Client: This site on a Bacteroidota acetyltransferase mixes acidic side chains, lysines, tyrosines and exposed loop backbone. How does a nanobody satisfy so many polar groups while displacing the water around them?

The target sequence is: MKTAKELMLASEPYRAMGKELFEDRQYAKEELYKYNSLAPSKIKERNQIIKKLFAKTGSRLFIEPPFRCDYGYNIEIGDNFYANYNCTILDGAKVSIGENVMFAPNVSLFTAGHPIHATPRNEGVGICLSYYYRRQCMDRR

The starting nanobody is: QVQLVESGGGLVQVGGSLRLSCVVSGSIGSGGRMGWYRQAPGKRREMVADIYPDGRANYAGSVKGRFTISRDNAKKTSYLQMNNVKPEDTGVYYCRLRAADIYWGQGTQVTVSS

A model of the two together, with the target as the first chain:
């Protein structure tokens, strides 16, 4: 017999984890709102936001706004990273980007099993598989 | 390799103060949420406080107003200032880093004596 009480008890840890992840996504959204609202000349300020947001970066990086990611802390990039306009990284799982990588405009990276995009009511939770990119989009221009 | 090392635990009198520190070592930036959790004997590990890289902090209701979490991103260190401690605050305090993975320290004992 699978009672509503048994299902509710099993969901209590899940709801706590869902709240934590939601708060993490809200933090990234707030930081990226600042990022995407800075004047073009504010290059240092944009880089500082990225260095705080990502799990790991190199010393040299340049990401053209607008930029969006879900968490930031699942993203590691190597040195001399460049991304052109409209880059989106849905980092529900780990995203590792190597050294000297250049993204063309409109590059989108989606980790498999995007459970982080699903709200608790959609129950789209799955195990995010690590998605590793050594070089995603070499210069195509 | 990422490691978390807590320090500052020990014996403290009721109403007293203690400051815990957690240093993160290894090749990792300041992007993660840092936090302190505690576990009393026979109880589940519970969140005490956590803090985002920009300084936004959250507290458990039982410690709000008495404990303060802070962080120094350059030193990759978080601090938990424990003021007006109570017997209920006794337990092992664990540092936690939420980043690409979840990292835990080994814990430091805090004992509040009456």
């Amino acid at each position: 017999m699978k009672t509503a009480k048994e299902l509710m008890l099993a969901s209590e840890p899940y709801r706590a984890m869902g709240k934590e992840l939601f708060e993490d996504r809200q933090y990234a959204k707030e930081e990226l709102y600042k990022y995407n609202s800075l004047a073009p000349s504010k290059i240092k300020e944009r880089n500082q936001i990225i260095k705080k947001l990502f799990a790991k970066t190199g010393s040299r990086l340049f990401i053209e706004p607008p930029f969006r990611c879900d968490y930031g802390y699942n993203i590691e990039i190597g040195d001399n990273f460049y991304a052109n306009y409209n880059c989106t990284i849905l980092d529900g799982a780990k995203v590792s980007i190597g050294e000297n990588v250049m993204f063309a405009p409109n590059v989108s990276l989606f980790t498999a099993g995007h459970p982080i995009h699903a709200t608790p009511r959609n129950e789209g939770v799955g195990i995010c598989l690590s998605y590793y990119y050594r070089r995603q989009c070499m210069d195509r221009r | 390799q990422v490691q978390l090392v807590e320090s500052g635990g020990g014996l403290v009198q009721v109403g007293g103060s203690l400051r815990l520190s957690c240093v993160v070592s290894g090749s990792i930036g300041s992007g993660g949420r840092m936090g302190w959790y505690r576990q009393a004997p026979g109880k589940r590990r519970e969140m005490v406080a956590d803090i985002y890289p920009d300084g936004r902090a959250n507290y458990a209701g039982s410690v709000k107003g008495r404990f303060t979490i802070s962080r120094d991103n350059a030193k990759k260190t978080s601090y938990l200032q424990m003021n007006n401690v109570k017997p209920e605050d006794t337990g092992v305090y664990y540092c936690r880093l939420r980043a690409a993975d979840i990292y835990w320290g080994q814990g430091t004992q805090v004992t509040v004596s009456s």

Consultant: Each substitution has to be judged on charge, hydrogen bonding and shape together. All structures and outcomes here are computed by a model, with no experimental measurement behind them. Numbering runs sequentially along each chain, not by an antibody scheme.

At the start, the binder's CDR1 meets the backbone of target K52 and A55, while its R33 pairs with target E20, E23 and D24. CDR2 lies against target Y27, and CDR3 reaches E20 and Y73. Every substitution is in the binder, and the parent is the best design so far.

Client: What happens with P53R+D54P+R98H?

Consultant: It is predicted to be severely damaging. In the parent, CDR2's P53 and D54 rest against target Y27, and CDR3's R98 hydrogen-bonds to target Y73. The variant cannot be placed reliably on the target. Moving a proline may distort CDR2, but no single substitution can be blamed.

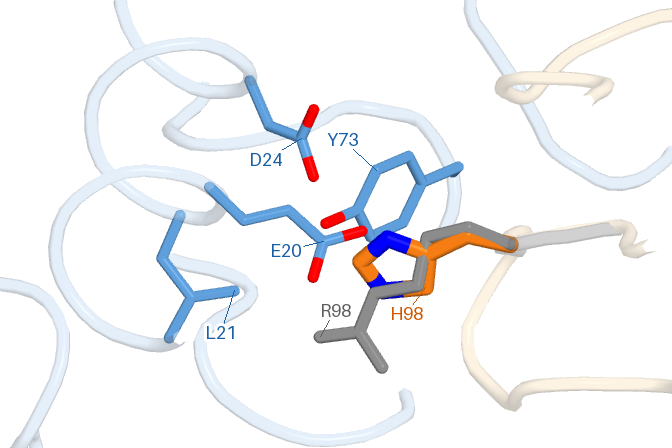
R98H, with the variant laid onto the parent's pose near target E20, L21, D24 and Y73; old side chains are gray, new ones orange and target residues blue. Throughout, dashed lines are the polar contacts of just the one model drawn; the text counts only contacts that most of the models share.

Client: And Y52G alone?

Consultant: This too is predicted to be very damaging. Binder Y52, in CDR2, hydrogen-bonds to target D24 and the E23 backbone, and lies against D24 and Y27. Glycine offers neither ring nor hydroxyl, which probably explains why no dependable pose emerges.

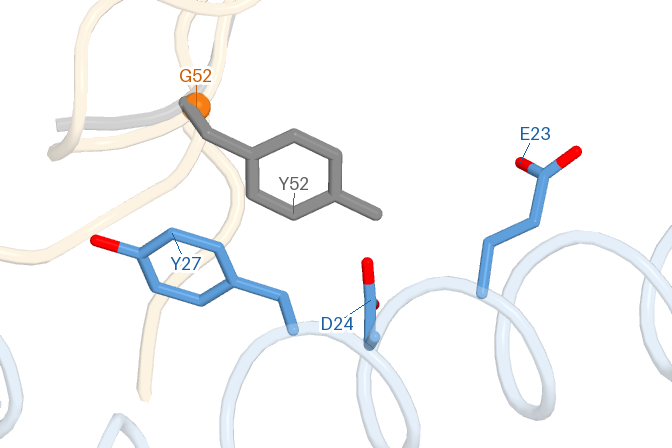
Y52G, with the variant laid onto the parent's pose near target E23, D24 and Y27.

Client: What about Y52L+D54E+R96L?

Consultant: Heavy damage is predicted, and the placement is again uncertain. Leucine cannot reproduce Y52's hydrogen bonds or the salt bridge from CDR3's R96 to target E20. Glutamate at 54 keeps a negative charge that the parent holds near target E31. Any of these could contribute.

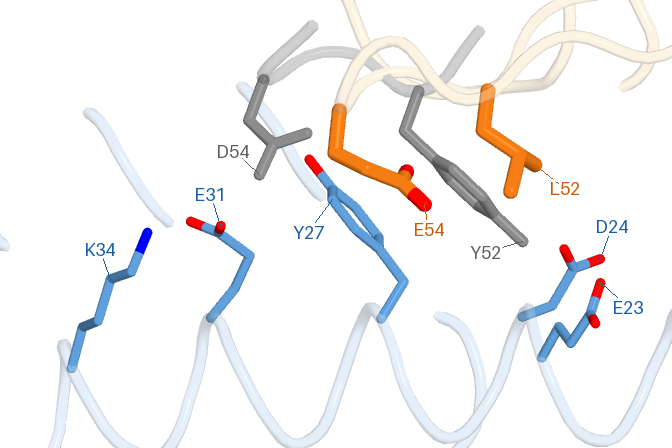
D54E and Y52L beside target E23, D24, Y27, E31 and K34.

Client: How does D54N fare?

Consultant: It is predicted to be advantageous. Asparagine keeps the backbone hydrogen bond and packing with target Y27, and now also touches and hydrogen-bonds to E31. A neutral amide of similar size probably turns repulsion into attraction. Binder R56 loses its salt bridge to E31, yet the variant comes out ahead and becomes the parent.

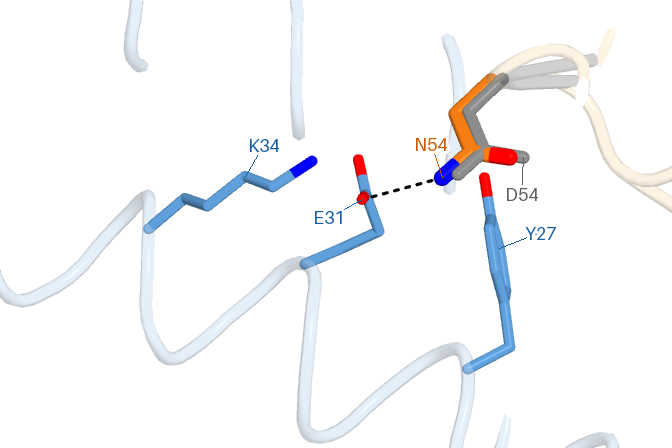
D54N beside target Y27, E31 and K34.

Client: What does G29N+R56K+I102L do to that parent?

Consultant: The prediction is that it is advantageous. In CDR1, N29 retains glycine's backbone hydrogen bond to target A55. Neighbouring S30 gains bonds to the backbone of target K52 and A55, and R33 to that of E20, while Y52 loses one to the D24 backbone.

In CDR2, K56 gives up arginine's contacts with target Y27 and E30. Position 102 in CDR3 has no lasting contact either way. A better-seated CDR1 may explain the gain, though the credit cannot be divided. All three substitutions carry forward.

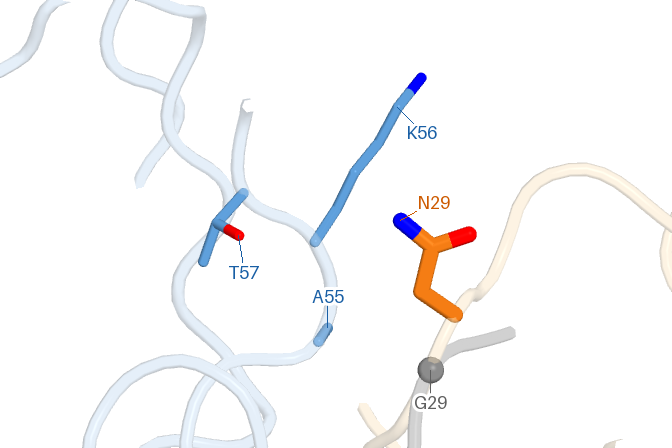
G29N beside target A55, K56 and T57.

Client: And N29S+G32P+P53G?

Consultant: That combination is predicted to be damaging. S29 adds bonds to the backbone of target K51 and F54, and P32 in CDR1 settles against A55. However, G53 largely gives up proline's packing on target Y27 and K52, and S30 trades its K52 and A55 bonds for K51. The new contacts apparently do not repay the losses.

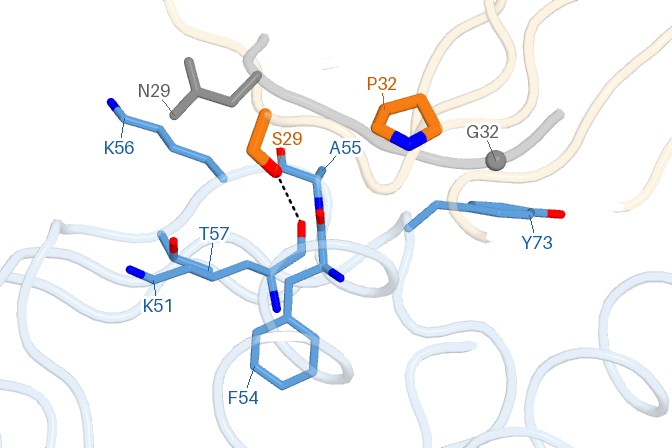
N29S and G32P beside target K51, F54, A55, K56, T57 and Y73.

Client: What is the outcome for Y52T?

Consultant: It is predicted to be strongly damaging, leaving no trustworthy pose. Threonine has a hydroxyl, but is probably too short to reach target E23 and D24 as tyrosine does, and it has no ring to lay against Y27.

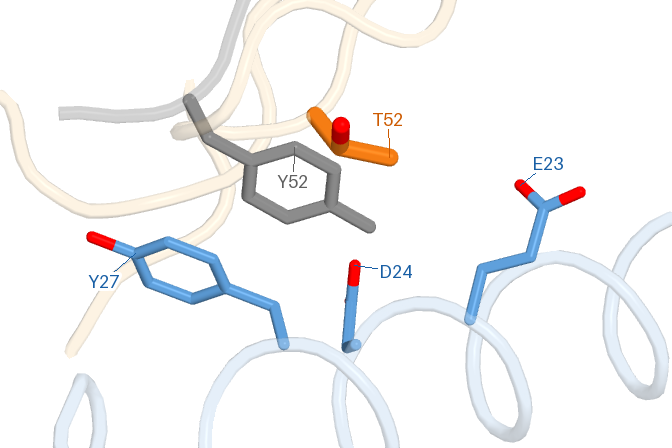
Y52T beside target E23, D24 and Y27.

Client: How about N29G+G32L+A99V?

Consultant: The model predicts it to be highly damaging. G29 keeps the backbone bond to target A55, but L32 finds no stable partner, and V99 in CDR3 only grazes target Y73 and N74, as alanine does. The binder shifts, and S30 loses its bonds to K52 and A55. Added bulk may be responsible, although nothing isolates it.

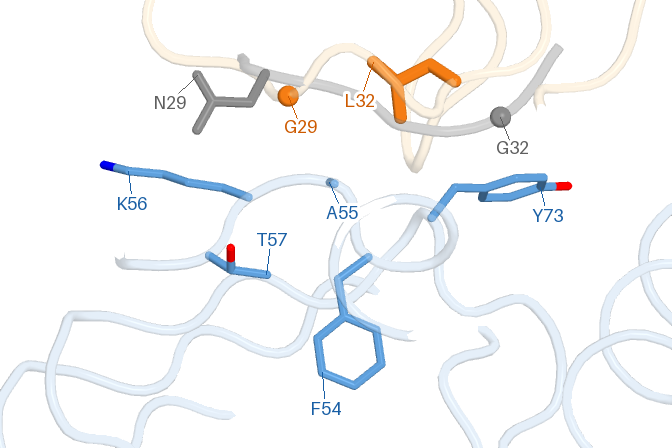
N29G and G32L beside target F54, A55, K56, T57 and Y73.

Client: What does N29S do by itself?

Consultant: Alone, it is predicted to be damaging. Serine keeps the A55 backbone bond and adds bonds to target F54 and A55, while binder R33, Y52 and A100 also gain contacts. Yet S30 again lets go of target K52 and A55. I infer that how this loop sits matters more than simply adding hydrogen bonds.

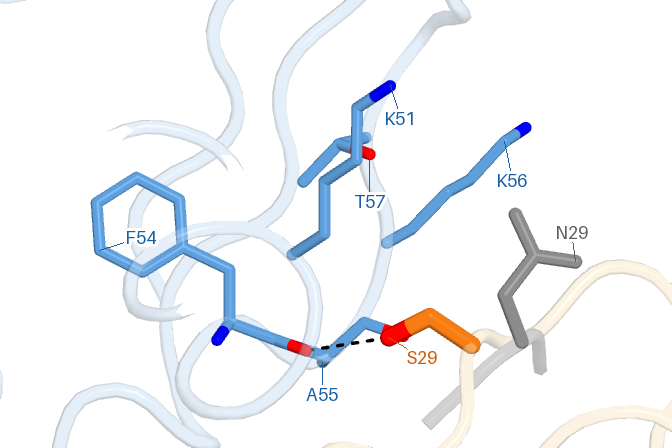
N29S beside target K51, F54, A55, K56 and T57.

Client: And S27N+S30Y+R96Y?

Consultant: Severe damage is predicted. N27 in CDR1 merely brushes target K56, like the serine it replaces. Y30 loses serine's bonds to target K52 and A55, and Y96 loses arginine's salt bridge to E20. Binder N54's contacts weaken too. The rings seem poor replacements for those polar interactions, though their separate costs are unknown.

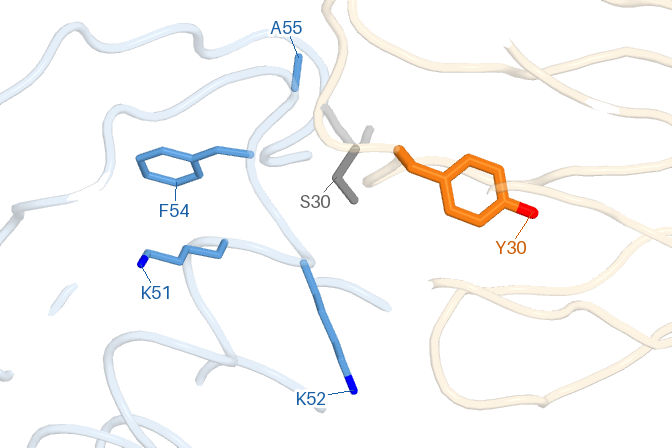
S30Y beside target K51, K52, F54 and A55.

Client: What about I28R+G31F+A100V?

Consultant: This variant is predicted to be very damaging. In CDR1, R28 gains packing and a hydrogen bond with target A55, but F31 loses glycine's light touch on K52 and Y73. In CDR3, V100 bonds to the Y73 backbone and reaches target E76 and K94. The binder moves, and N54 no longer packs against E31. The larger side chains may gain local contacts at the expense of overall fit.

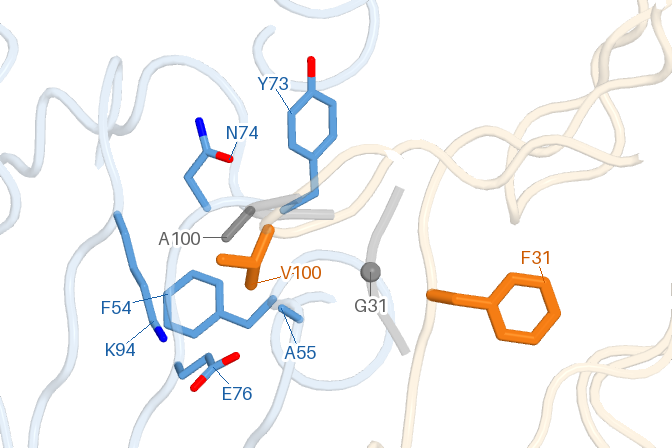
A100V and G31F beside target F54, A55, Y73, N74, E76 and K94.

Client: How does P53F compare with the parent?

Consultant: It is predicted to be far more than mildly damaging. Proline lies against target Y27 and K52, whereas phenylalanine keeps only K52. Hydrogen bonds also disappear from binder N29, S30 and N54. Proline's compact, rigid ring probably helps seat CDR1 and CDR2 together.

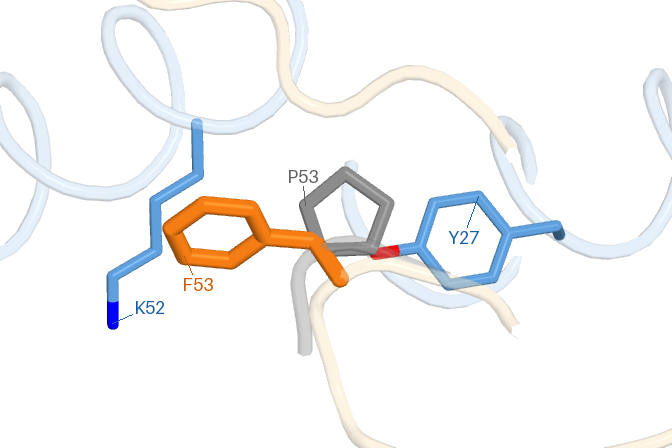
P53F beside target Y27 and K52.

Client: And Y52F+R98G+A100N?

Consultant: Together they are predicted to be seriously damaging. F52 still packs against target Y27 but lacks the hydroxyl for bonding to E23 and D24. G98 forfeits arginine's salt bridge to target E20 and most of its contact with Y73, while N100 stays marginal near Y73 and N74. The pose shifts, and the effect of the missing hydroxyl cannot be separated from the rest.

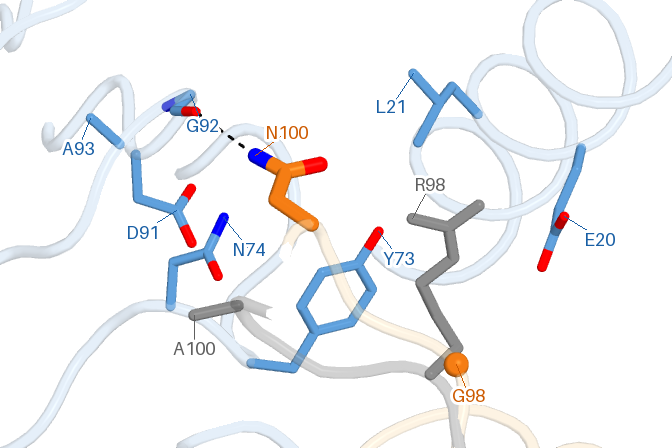
A100N and R98G, with the parent laid onto the variant's pose near target E20, L21, Y73, N74, D91, G92 and A93.

Client: What happens with A99P?

Consultant: The prediction is that it is greatly damaging. Either residue only skims target Y73 and N74, and binder S30 loses its bond to target K52. These contacts hardly explain so large an effect; proline may constrain CDR3 unfavorably.

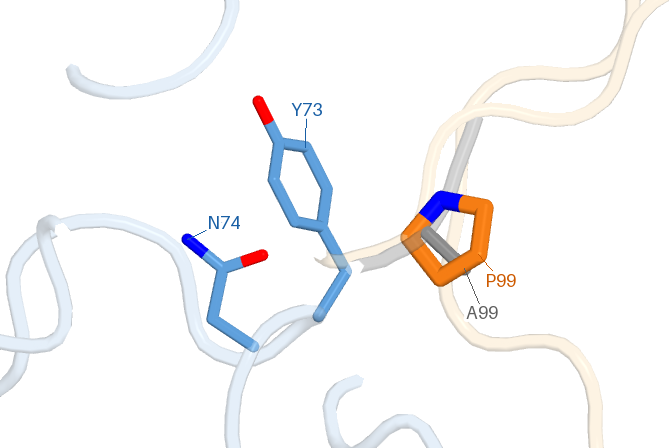
A99P beside target Y73 and N74.

Client: And S27I?

Consultant: It is predicted to be damaging. Isoleucine loses serine's slight contact with target K56. Binder Y52 and A100 gain hydrogen bonds, but S30 loses its bonds to target K52 and A55, suggesting that even a peripheral substitution can unsettle CDR1.

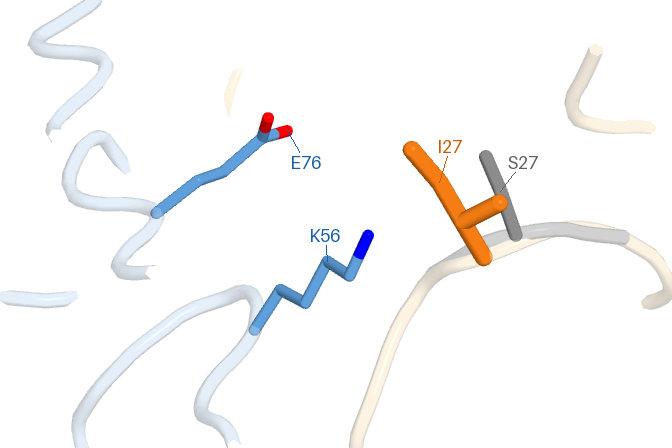
S27I beside target K56 and E76.

Client: Which design comes out best overall?

Consultant: The one carrying G29N+D54N+R56K+I102L. It is predicted to be far better than the start, with a confidently modelled interface.

Its sequence is: QVQLVESGGGLVQVGGSLRLSCVVSGSINSGGRMGWYRQAPGKRREMVADIYPNGKANYAGSVKGRFTISRDNAKKTSYLQMNNVKPEDTGVYYCRLRAADLYWGQGTQVTVSS

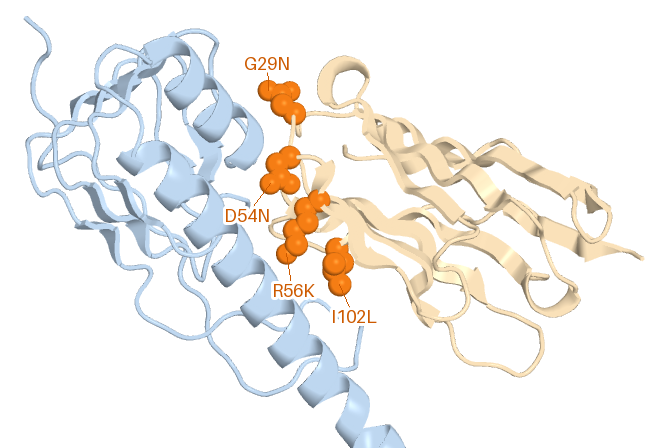
The whole final complex, with the target pale blue, the binder pale orange and side chains that differ from the start as orange spheres.

Client: So what does this target want from a binder?

Consultant: The predictions favor arginines at binder 33, 96 and 98 facing the acidic patch of target E20, E23 and D24, though none is tested alone. They favor tyrosine at 52, combining reach, a ring and a hydroxyl, and compact proline at 53 against target Y27 and K52. Position 54 does best with a neutral amide beside target E31. In CDR1, they favor asparagine at 29 and serine at 30, bonding to the target backbone around K52 and A55.

They argue against a negative charge near target E31, a smaller side chain at binder 52, a bulky one at 53, proline at 99 and isoleucine at 27. Bulk at 30 to 32 also looks unfavorable, though it appears only in combinations. Extra contacts are not favored when they cost S30 its hold on the target backbone.